The target was an XRE-family HTH domain transcriptional regulator from Rhodospirillales.

Target (residues unprefixed): MPLPTTNTAPAASEEDGVREGHPLDRHVGRRVRLRRTLLGLTQQELGEQIGVTFQQIQKYERGTNRISASRLWEIARVLKVPVSFFFEDFREDDDAAHETEENAISTEELRLLVAFNRLNKKQQTAILAFLEGSS

Starting antibody Fv (chains H: and L:, each numbered sequentially): VH: EVQLVESGGGLVQPGGSLRLSCAASGFTLSNSGIHWVRQAPGKGLEWVAGINPGNGDTYYADSVKGRFTISADTSKNTAYLQMNSLRAEDTAVYYCARDDDFDPGALAYWGQGTLVTVSS VL: DIQMTQSPSSLSASVGDRVTITCRASQDIYYDLAWYQQKPGKAPKLLISWLGLPASGVPSRFSGSGSGTDFTLTISSLQPEDFATYYCQQGESYLLTFGQGTKVEIK

Here is the predicted structure of the unmutated complex.
């Protein structure tokens, strides 16, 4: 496992120091946070499944601690996604337009999925039955 | 039920010191981020400091860095804010708050606040 | 630090009105925005967290939307108990920051 490289910074990066040197690490962390949240897992629950503290998960998700390839593979298994999931939608070039809106999940759809996955099985079943019956 | 109770506020002269306490119940302090947020009379909310008691990581607003120290005693389930070199602009109600379980960075639980007045 | 700018700073509205408050972040904070309600003499209360999801016990008339840098709190039908000050707050950074607040007053 990679050692944390942060102290109380990023807070030490004031005006000139706020520029990120590792945009991919931040993106990967955001993807981990997205998938964990979608599955209804707390940071502590994810950490327990891969043998790290919730504070380490928090640092991974905020991009202040890099995730090794082996650690990322373990996270991918727990979150039930391929490792490639964490690299999807990464943009290095802001000049290029990306016109794949048809495949993008909307904020409203994401809210629905997160809310649904936080329900228990009985509630989930009832909602699905309602939706299937309302055609 | 989750509760946070602040204490230790009062009147203090500029340059003085004061220690605030935040007694936690209904959860284990080492499993959550704890924050101090202050509000000067008639003003908005200002985050002051945060701690992850499980590993001891601390974070400070620039306005208090070097003067304030956040700490936690997990055996007493209590967080603290040591405030040194107090200034008039530190006059505020000080709240203790805890992270949400799912959305760290959102402050789901708050204490009642304790007033700190810094004046001659 | 990430600056949070709320608009308007105050507004007057009648019971039953639809009220909209906006919050803009100085950089991309993704979905990591919370909204709080504060009444005089009371601690703030979390209303809305990540993805605009309501906190437990929050009435359905409150909703949050937005991502990236632009966010909105909407009260669909203002009630007498909703006259309060509202704050947005980003949690993307370990250094949390609040907007300046929006005071909602009865017209």
């Amino acid at each position: 496992m990679p050692l944390p490289t942060t102290n109380t910074a990023p807070a030490a990066s004031e005006e000139d120091g706020v520029r990120e040197g590792h945009p991919l690490d931040r993106h990967v962390g955001r993807r981990v946070r997205l998938r964990r949240t979608l599955l209804g897992l707390t940071q502590q629950e994810l950490g327990e499944q891969i043998g790290v503290t919730f504070q380490q998960i928090q640092k991974y998700e905020r991009g202040t601690n890099r995730i090794s390839a082996s650690r990322l593979w373990e996270i991918a298994r727990v979150l039930k996604v391929p490792v490639s999931f964490f690299f999807e939608d990464f943009r290095e070039d802001d000049d290029a337009a990306h016109e794949t809106e048809e495949n993008a999940i909307s904020t409203e759809e994401l809210r629905l999925l997160v809310a649904f996955n936080r329900l228990n099985k009985k509630q989930q079943t009832a909602i699905l039955a309602f939706l299937e019956g309302s055609s | 039920e989750v509760q946070l109770v602040e204490s230790g506020g009062g009147l203090v002269q500029p340059g003085g010191s004061l220690r605030l306490s935040c007694a936690a119940s209904g959860f284990t302090l080492s499993n959550s981020g704890i924050h101090w947020v202050r509000q000067a009379p008639g003003k908005g909310l200002e985050w002051v400091a945060g701690i992850n008691p499980g590993n001891g990581d601390t974070y400070y607003a620039d306005s208090v860095k070097g003067r304030f120290t956040i700490s936690a005693d997990t055996s007493k389930n209590t967080a603290y804010l040591q405030m040194n070199s107090l200034r008039a602009e530190d006059t505020a109600v000080y709240y203790c708050a805890r992270d949400d379980d799912f959305d760290p960075g959102a402050l789901a639980y708050w204490g009642q606040g304790t007033l700190v007045t810094v004046s001659s | 630090d990430i600056q949070m700018t709320q608009s308007p700073s105050s507004l007057s509205a009648s019971v039953g009105d639809r009220v909209t408050i906006t919050c803009r972040a100085s950089q991309d904070i993704y979905y990591d925005l919370a909204w709080y309600q504060q009444k005089p003499g009371k601690a703030p209360k979390l209303l809305i967290s990540w993805l605009g999801l309501p906190a437990s016990g929050v009435p359905s008339r409150f909703s949050g939307s937005g991502s990236g840098t632009d966010f909105t709190l909407t009260i669909s039908s203002l009630q007498p108990e909703d006259f309060a000050t509202y704050y947005c707050q980003q949690g993307e950074s370990y250094l949390l920051t609040f907007g300046q607040g929006t005071k909602v007053e009865i017209k």

All structures and outcomes here were computed, not measured.

In our computational screen, L:L53M with L:Y94L was predicted to weaken binding relative to the starting design, which remained the current lead. L:Leu53 had rested against the target's Arg111 and Val114, and L:Tyr94 against Gln58 and Arg62. The candidate could not be placed reliably, so losing the aromatic ring was only one possible cause.

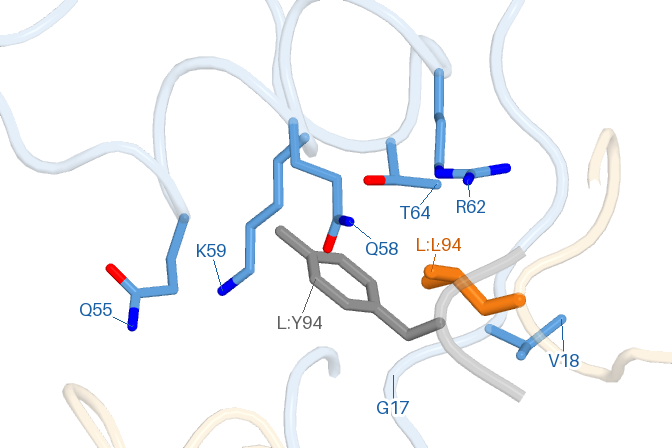
L:Y94L near Gln58 and Arg62, with the old side chain gray, the new one orange and target residues blue. Throughout, dashed lines are the polar contacts of just the one model drawn; a bond that most other predictions lack is treated as absent in the text.

For H:D101E, predicted affinity was similar to that of the current lead. H:Asp101 only grazed Thr42, whereas the longer glutamate lay against it. The added contact brought no evident benefit, and aspartate stayed.

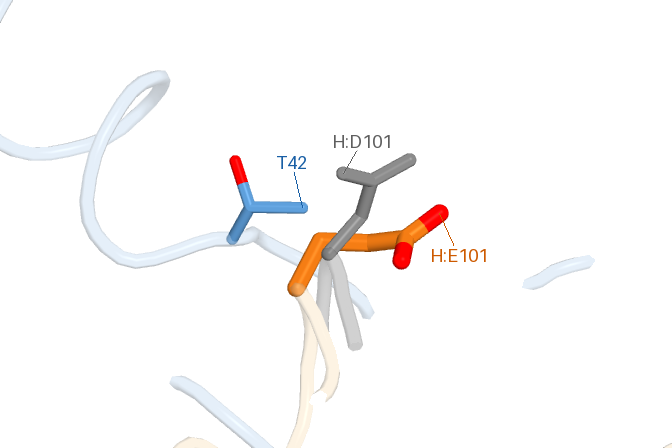
H:D101E beside the target's Thr42.

The binder with H:D57E, H:G105M, L:D28T and L:L95M was a far weaker predicted hit and was dropped. H:Asp57 had formed a salt bridge with Lys59, H:Gly105 had brushed Arg62, and neither light-chain position had a steady target contact. Replacing glycine with bulky methionine might have disturbed CDR-H3, but no dependable pose emerged and no single mutation could be blamed.

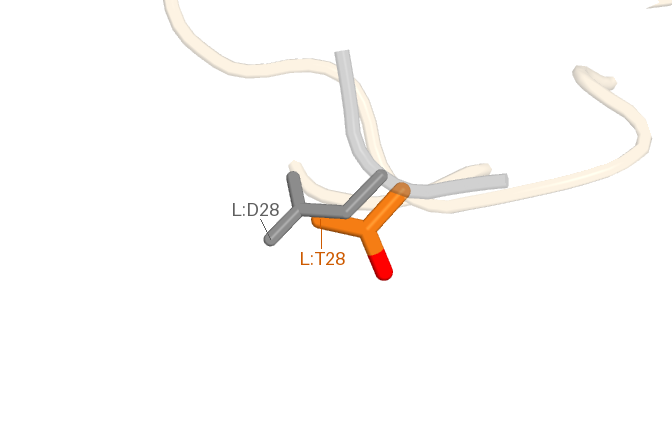
L:D28T laid onto the earlier pose, with no target residue close enough to draw.

Introducing H:D57N gave a large decline in predicted binding, and the pose became uncertain. Asparagine is about the size of aspartate but lacks the charge that had paired with Lys59, suggesting that this salt bridge was an important anchor. H:Asp57 was retained.

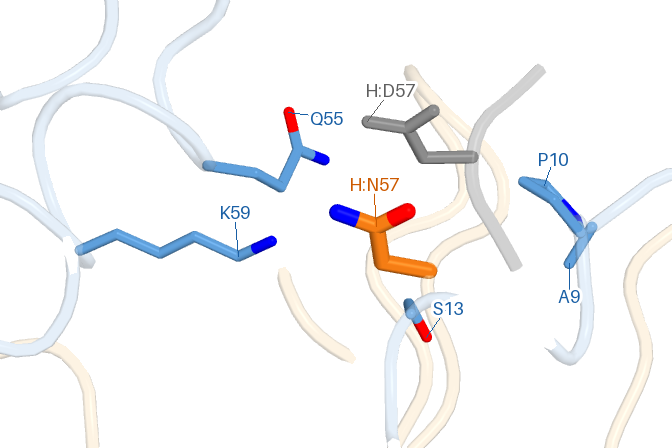
H:D57N near the target's Gln55 and Lys59.

With H:D57E and L:Y94F, the modelled complex seemed just as tightly bound. Glutamate preserved the bridge to Lys59, which fitted a need for charge more than for exact length. L:Phe94 kept tyrosine's contacts with Gln58 and Arg62 and added Val18, Lys59 and Thr64, so the hydroxyl appeared dispensable. Neither mutation was carried forward.

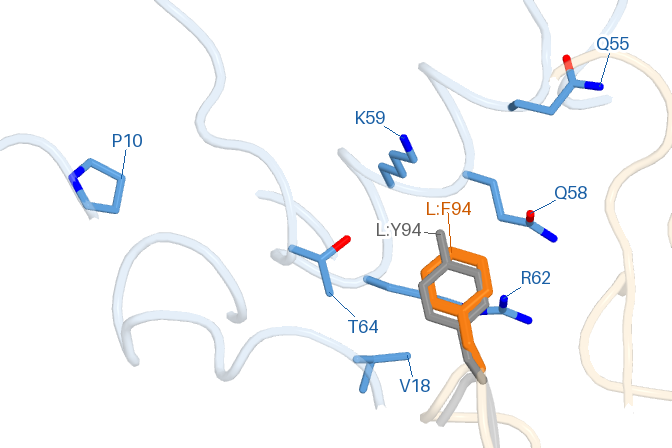
L:Y94F among the target's Val18, Gln58, Lys59, Arg62 and Thr64.

In the screen, H:G33N was predicted to strengthen binding, and this candidate became the current lead. Glycine had made no steady contact, while the new amide in CDR-H1 hydrogen-bonded to Gln58. The pose shifted: H:Asn52 traded its hydrogen bond to Gln58 for one to Gln55, the H:Ser30 backbone also bonded to Gln55, and L:Trp50 bonded to Thr37. The gain probably reflected this wider polar network as well as the direct bond.

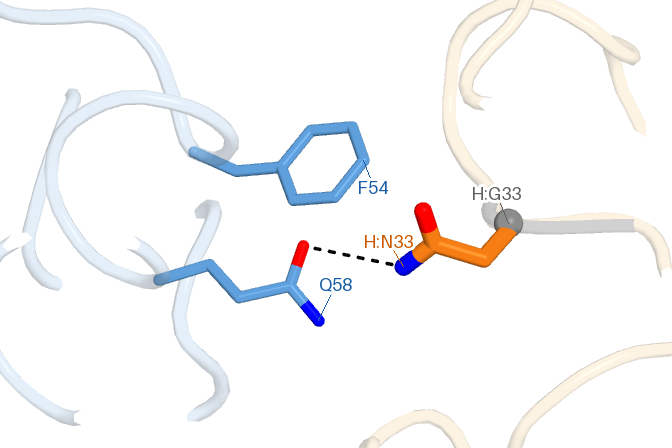
H:G33N near Phe54 and Gln58, with the old binder laid onto the new pose.

For the candidate combining H:F102L, H:P104D, L:Y30F and L:Y94W, predicted affinity was higher, and all four were kept. H:Pro104 had simply leaned on Gln43. Aspartate there formed salt bridges with Arg33 and Arg62 and hydrogen bonds with Gln43 and Gln58, a good chemical match for this basic, polar patch.

The larger L:Trp94 ring covered Lys59 and Thr64 as well as Gln58 and Arg62, and the neighbouring L:Ser93 backbone gained a bond to Arg62. H:Leu102 retained the backbone bond to Arg36 and contact with Gly40 and Thr42, but lost Leu41 and Arg118. L:Phe30 lay against Arg30 as tyrosine had. The aspartate offered a plausible explanation, though its contribution was never isolated.

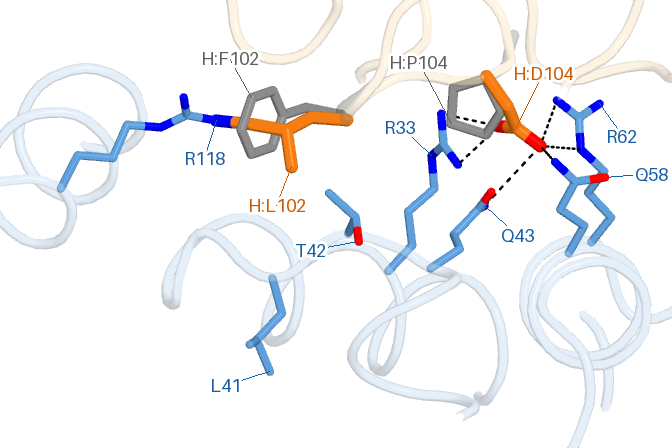
H:F102L and H:P104D with the target's Arg33, Thr42, Gln43, Gln58, Arg62 and Arg118.

The binder with H:N55D and L:Y31D was a weaker predicted hit than the current lead and was set aside. H:Asp55 kept asparagine's contact with Gln55 and added a salt bridge to Lys59, while neither L:Tyr31 nor L:Asp31 steadily touched the target. The pose shifted, bringing H:Asn31 onto Gln44 and giving H:Asp104 a backbone bond to Arg62. However, L:Asp28 lost its bridge to Arg30, and L:Leu51 left Thr37 and Leu110. These indirect losses may have outweighed the gains.

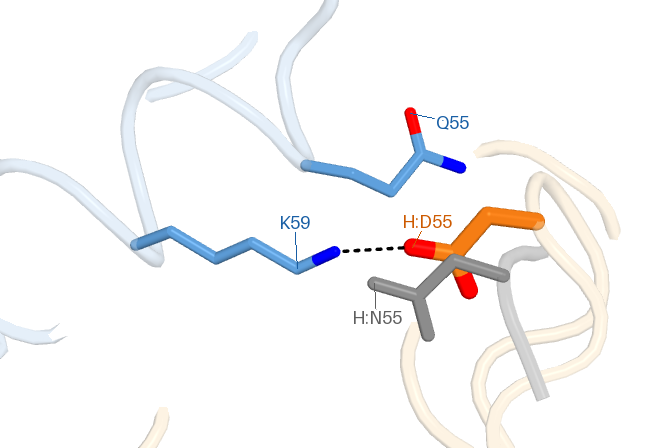
H:N55D beside the target's Gln55 and Lys59.

Introducing H:N55D with H:D99F gave an improvement in predicted binding, and both entered the current lead. H:Asp55 again bridged to Lys59, this time giving up Gln55. H:Asp99 had scarcely reached Gln58, whereas phenylalanine settled against Phe54, pairing two hydrophobic rings. H:Asn31 again gained Gln44, while L:Asp28 lost its Arg30 bridge and L:Leu51 lost Thr37. Since this candidate and the previous one shared H:N55D, the accompanying mutations probably explained their difference, leaving the value of H:Asp55 itself unsettled.

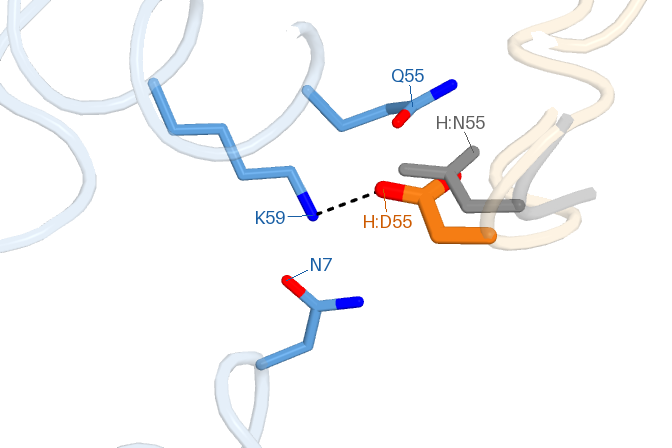
H:N55D with the target's Asn7, Gln55 and Lys59.

With H:N52L, the modelled complex seemed more loosely bound. H:Asn52 had by now been hydrogen-bonding to both Gln55 and Gln58, and leucine only skimmed Gln58 and Lys59. Although the bridge from L:Asp28 to Arg30 returned, a nonpolar side chain apparently could not replace the amide between two glutamines. Asparagine stayed.

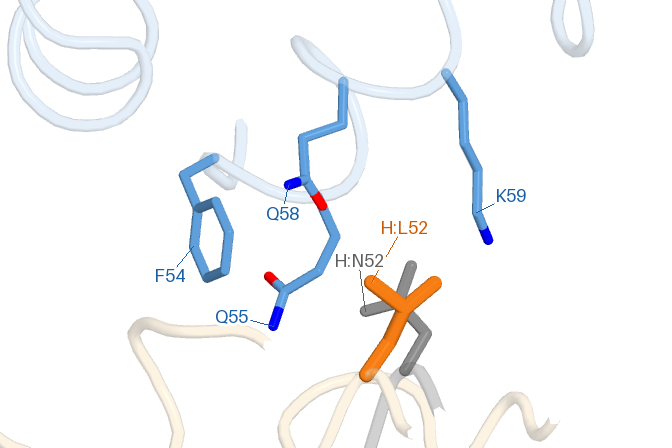
H:N52L near the target's Phe54, Gln55, Gln58 and Lys59.

In the screen, H:N31S was predicted to leave binding about unchanged, and it was not adopted. Asparagine had rested on Gln44, while the smaller serine only brushed Gln44 and Phe54. Either that contact mattered little, or a regained bridge from L:Asp28 to Arg30 compensated.

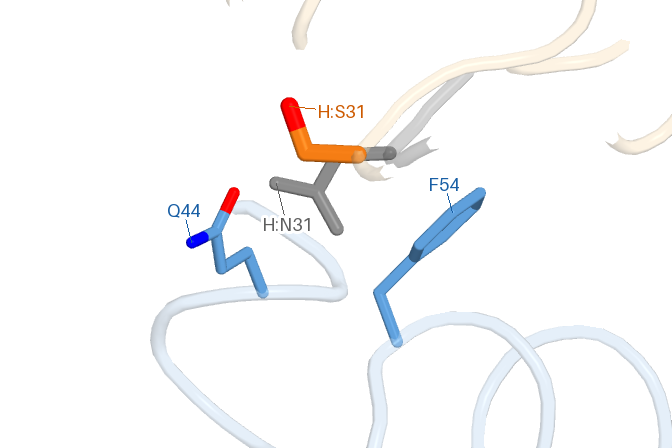
H:N31S beside the target's Gln44 and Phe54.

For the candidate combining H:D55R, L:D28S, L:G91A and L:S93N, predicted affinity was far lower, so the current lead stood. H:Arg55 touched Gln55 but replaced the salt bridge to Lys59 with a nearby like charge. L:Ser28 and L:Asn93 lost their predecessors' marginal contacts with Arg30 and Arg62, respectively, while L:Ala91 kept the backbone bond to Arg62.

In the shifted pose, L:Asp32 gained a bridge to Arg62, but L:Glu92 lost its bridge to Arg30, H:Asp104 its packing against Gln58, and L:Trp94 its contact with Lys59. Repulsion at Lys59 was a likely contributor, though it could not be separated from the other mutations.

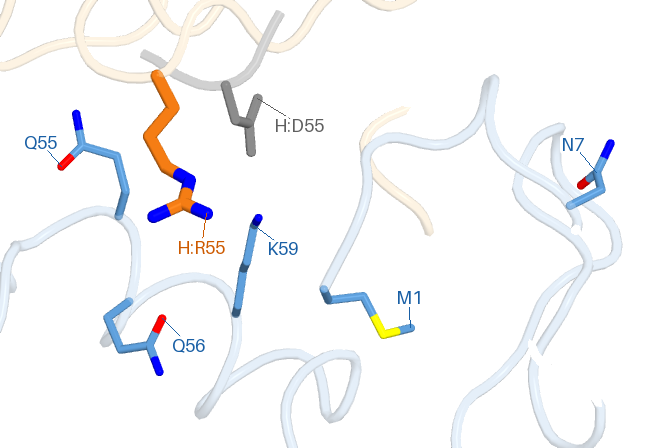
H:D55R near the target's Gln55, Gln56 and Lys59.

The binder with L:F30Y was predicted to be a comparable hit, and phenylalanine stayed. Both rings lay against Arg30, so the hydroxyl seemed immaterial. This reversion also suggested that L:Y30F had contributed little to the earlier gain.

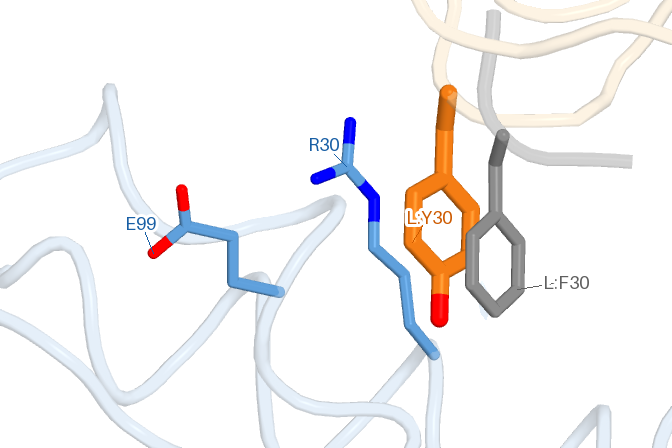
L:F30Y with the target's Arg30 and Glu99.

Introducing H:N31D, H:N33L, H:D101P and L:G52N gave a decline in predicted binding, and none was kept. H:Asp31 added a hydrogen bond to its Gln44 contact, H:Pro101 sat more firmly on Thr42, and L:Asn52 remained peripheral near Arg111. H:Leu33, however, lost the hydrogen bond to Gln58. Elsewhere, H:Asp55 regained Gln55 and L:Asp28 its Arg30 bridge, but H:Asp104 no longer packed against Gln58, nor L:Trp94 against Lys59. Losing the H:Asn33 amide was a reasonable suspect, given its earlier benefit alone.

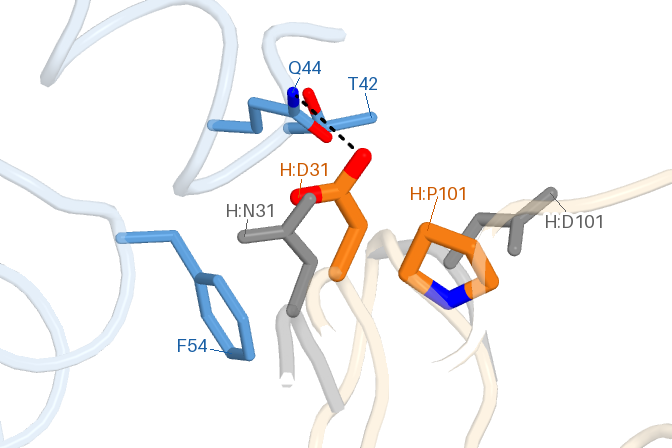
H:N31D and H:D101P near the target's Thr42, Gln44 and Phe54.

With H:N52Q and H:L102K, the modelled complex seemed more loosely bound, and the pair was dropped. The longer H:Gln52 amide kept the bond to Gln58 but lost Gln55. H:Leu102 had lain against Gly40, Leu41 and Thr42 with a backbone bond to Arg36; lysine lost these contacts and put a positive charge near Arg118. Either mutation could have caused the decline, which came despite L:Asp28 regaining its Arg30 bridge and L:Leu51 returning to Thr37.

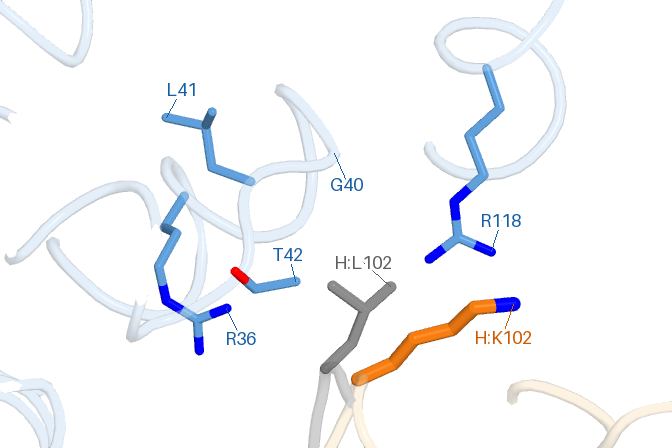
H:L102K among the target's Arg36, Gly40, Leu41, Thr42 and Arg118.

The best design overall carried H:G33N, H:N55D, H:D99F, H:F102L, H:P104D, L:Y30F and L:Y94W. It had a confidently modelled interface and was predicted to bind far better than the starting design.

Final sequence: VH: EVQLVESGGGLVQPGGSLRLSCAASGFTLSNSNIHWVRQAPGKGLEWVAGINPGDGDTYYADSVKGRFTISADTSKNTAYLQMNSLRAEDTAVYYCARFDDLDDGALAYWGQGTLVTVSS VL: DIQMTQSPSSLSASVGDRVTITCRASQDIFYDLAWYQQKPGKAPKLLISWLGLPASGVPSRFSGSGSGTDFTLTISSLQPEDFATYYCQQGESWLLTFGQGTKVEIK

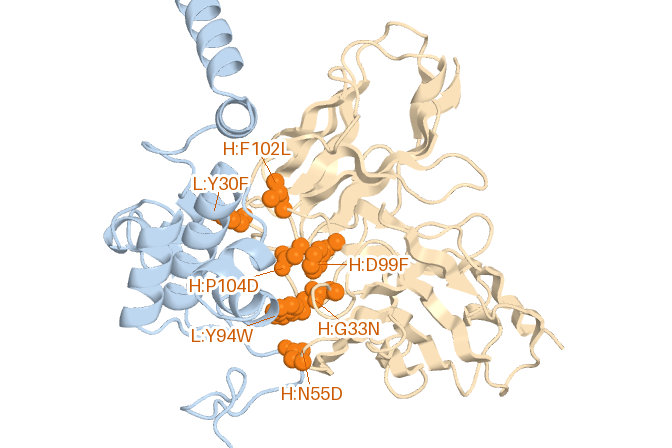
The final complex, with the target pale blue, the binder pale orange and side chains that differ from the start as orange spheres.

The predictions favored acidic side chains facing the target's basic surface: H:Asp55 and H:Asp57 at Lys59, H:Asp103 and L:Asp32 at Arg33, H:Asp104 between Arg33 and Arg62, and L:Glu92 at Arg26 and Arg30. They also favored short amides, with H:Asn33 bonding to Gln58 and H:Asn52 to both Gln55 and Gln58. Single mutations gave the firmest support to H:Asp57, H:Asn33 and H:Asn52.

Around this polar core, the favored design placed aromatic or aliphatic groups: H:Phe99 on Phe54, H:Leu102 on the Gly40 to Thr42 loop, L:Trp94 across Gln58, Lys59, Arg62 and Thr64, L:Trp50 along Arg33, Leu34 and Thr37, and L:Leu53 on Arg111 and Val114. Conservative mutations at H:Asn31, H:Asp101 and L:Phe30 made little predicted difference. The predictions argued against neutralizing H:Asp57 or making H:Asn52 hydrophobic. Less certainly, because the evidence came from combined mutations, they also disfavored losing the H:Asn33 amide or the ring at L:94, and placing positive charge beside Lys59 or Arg118.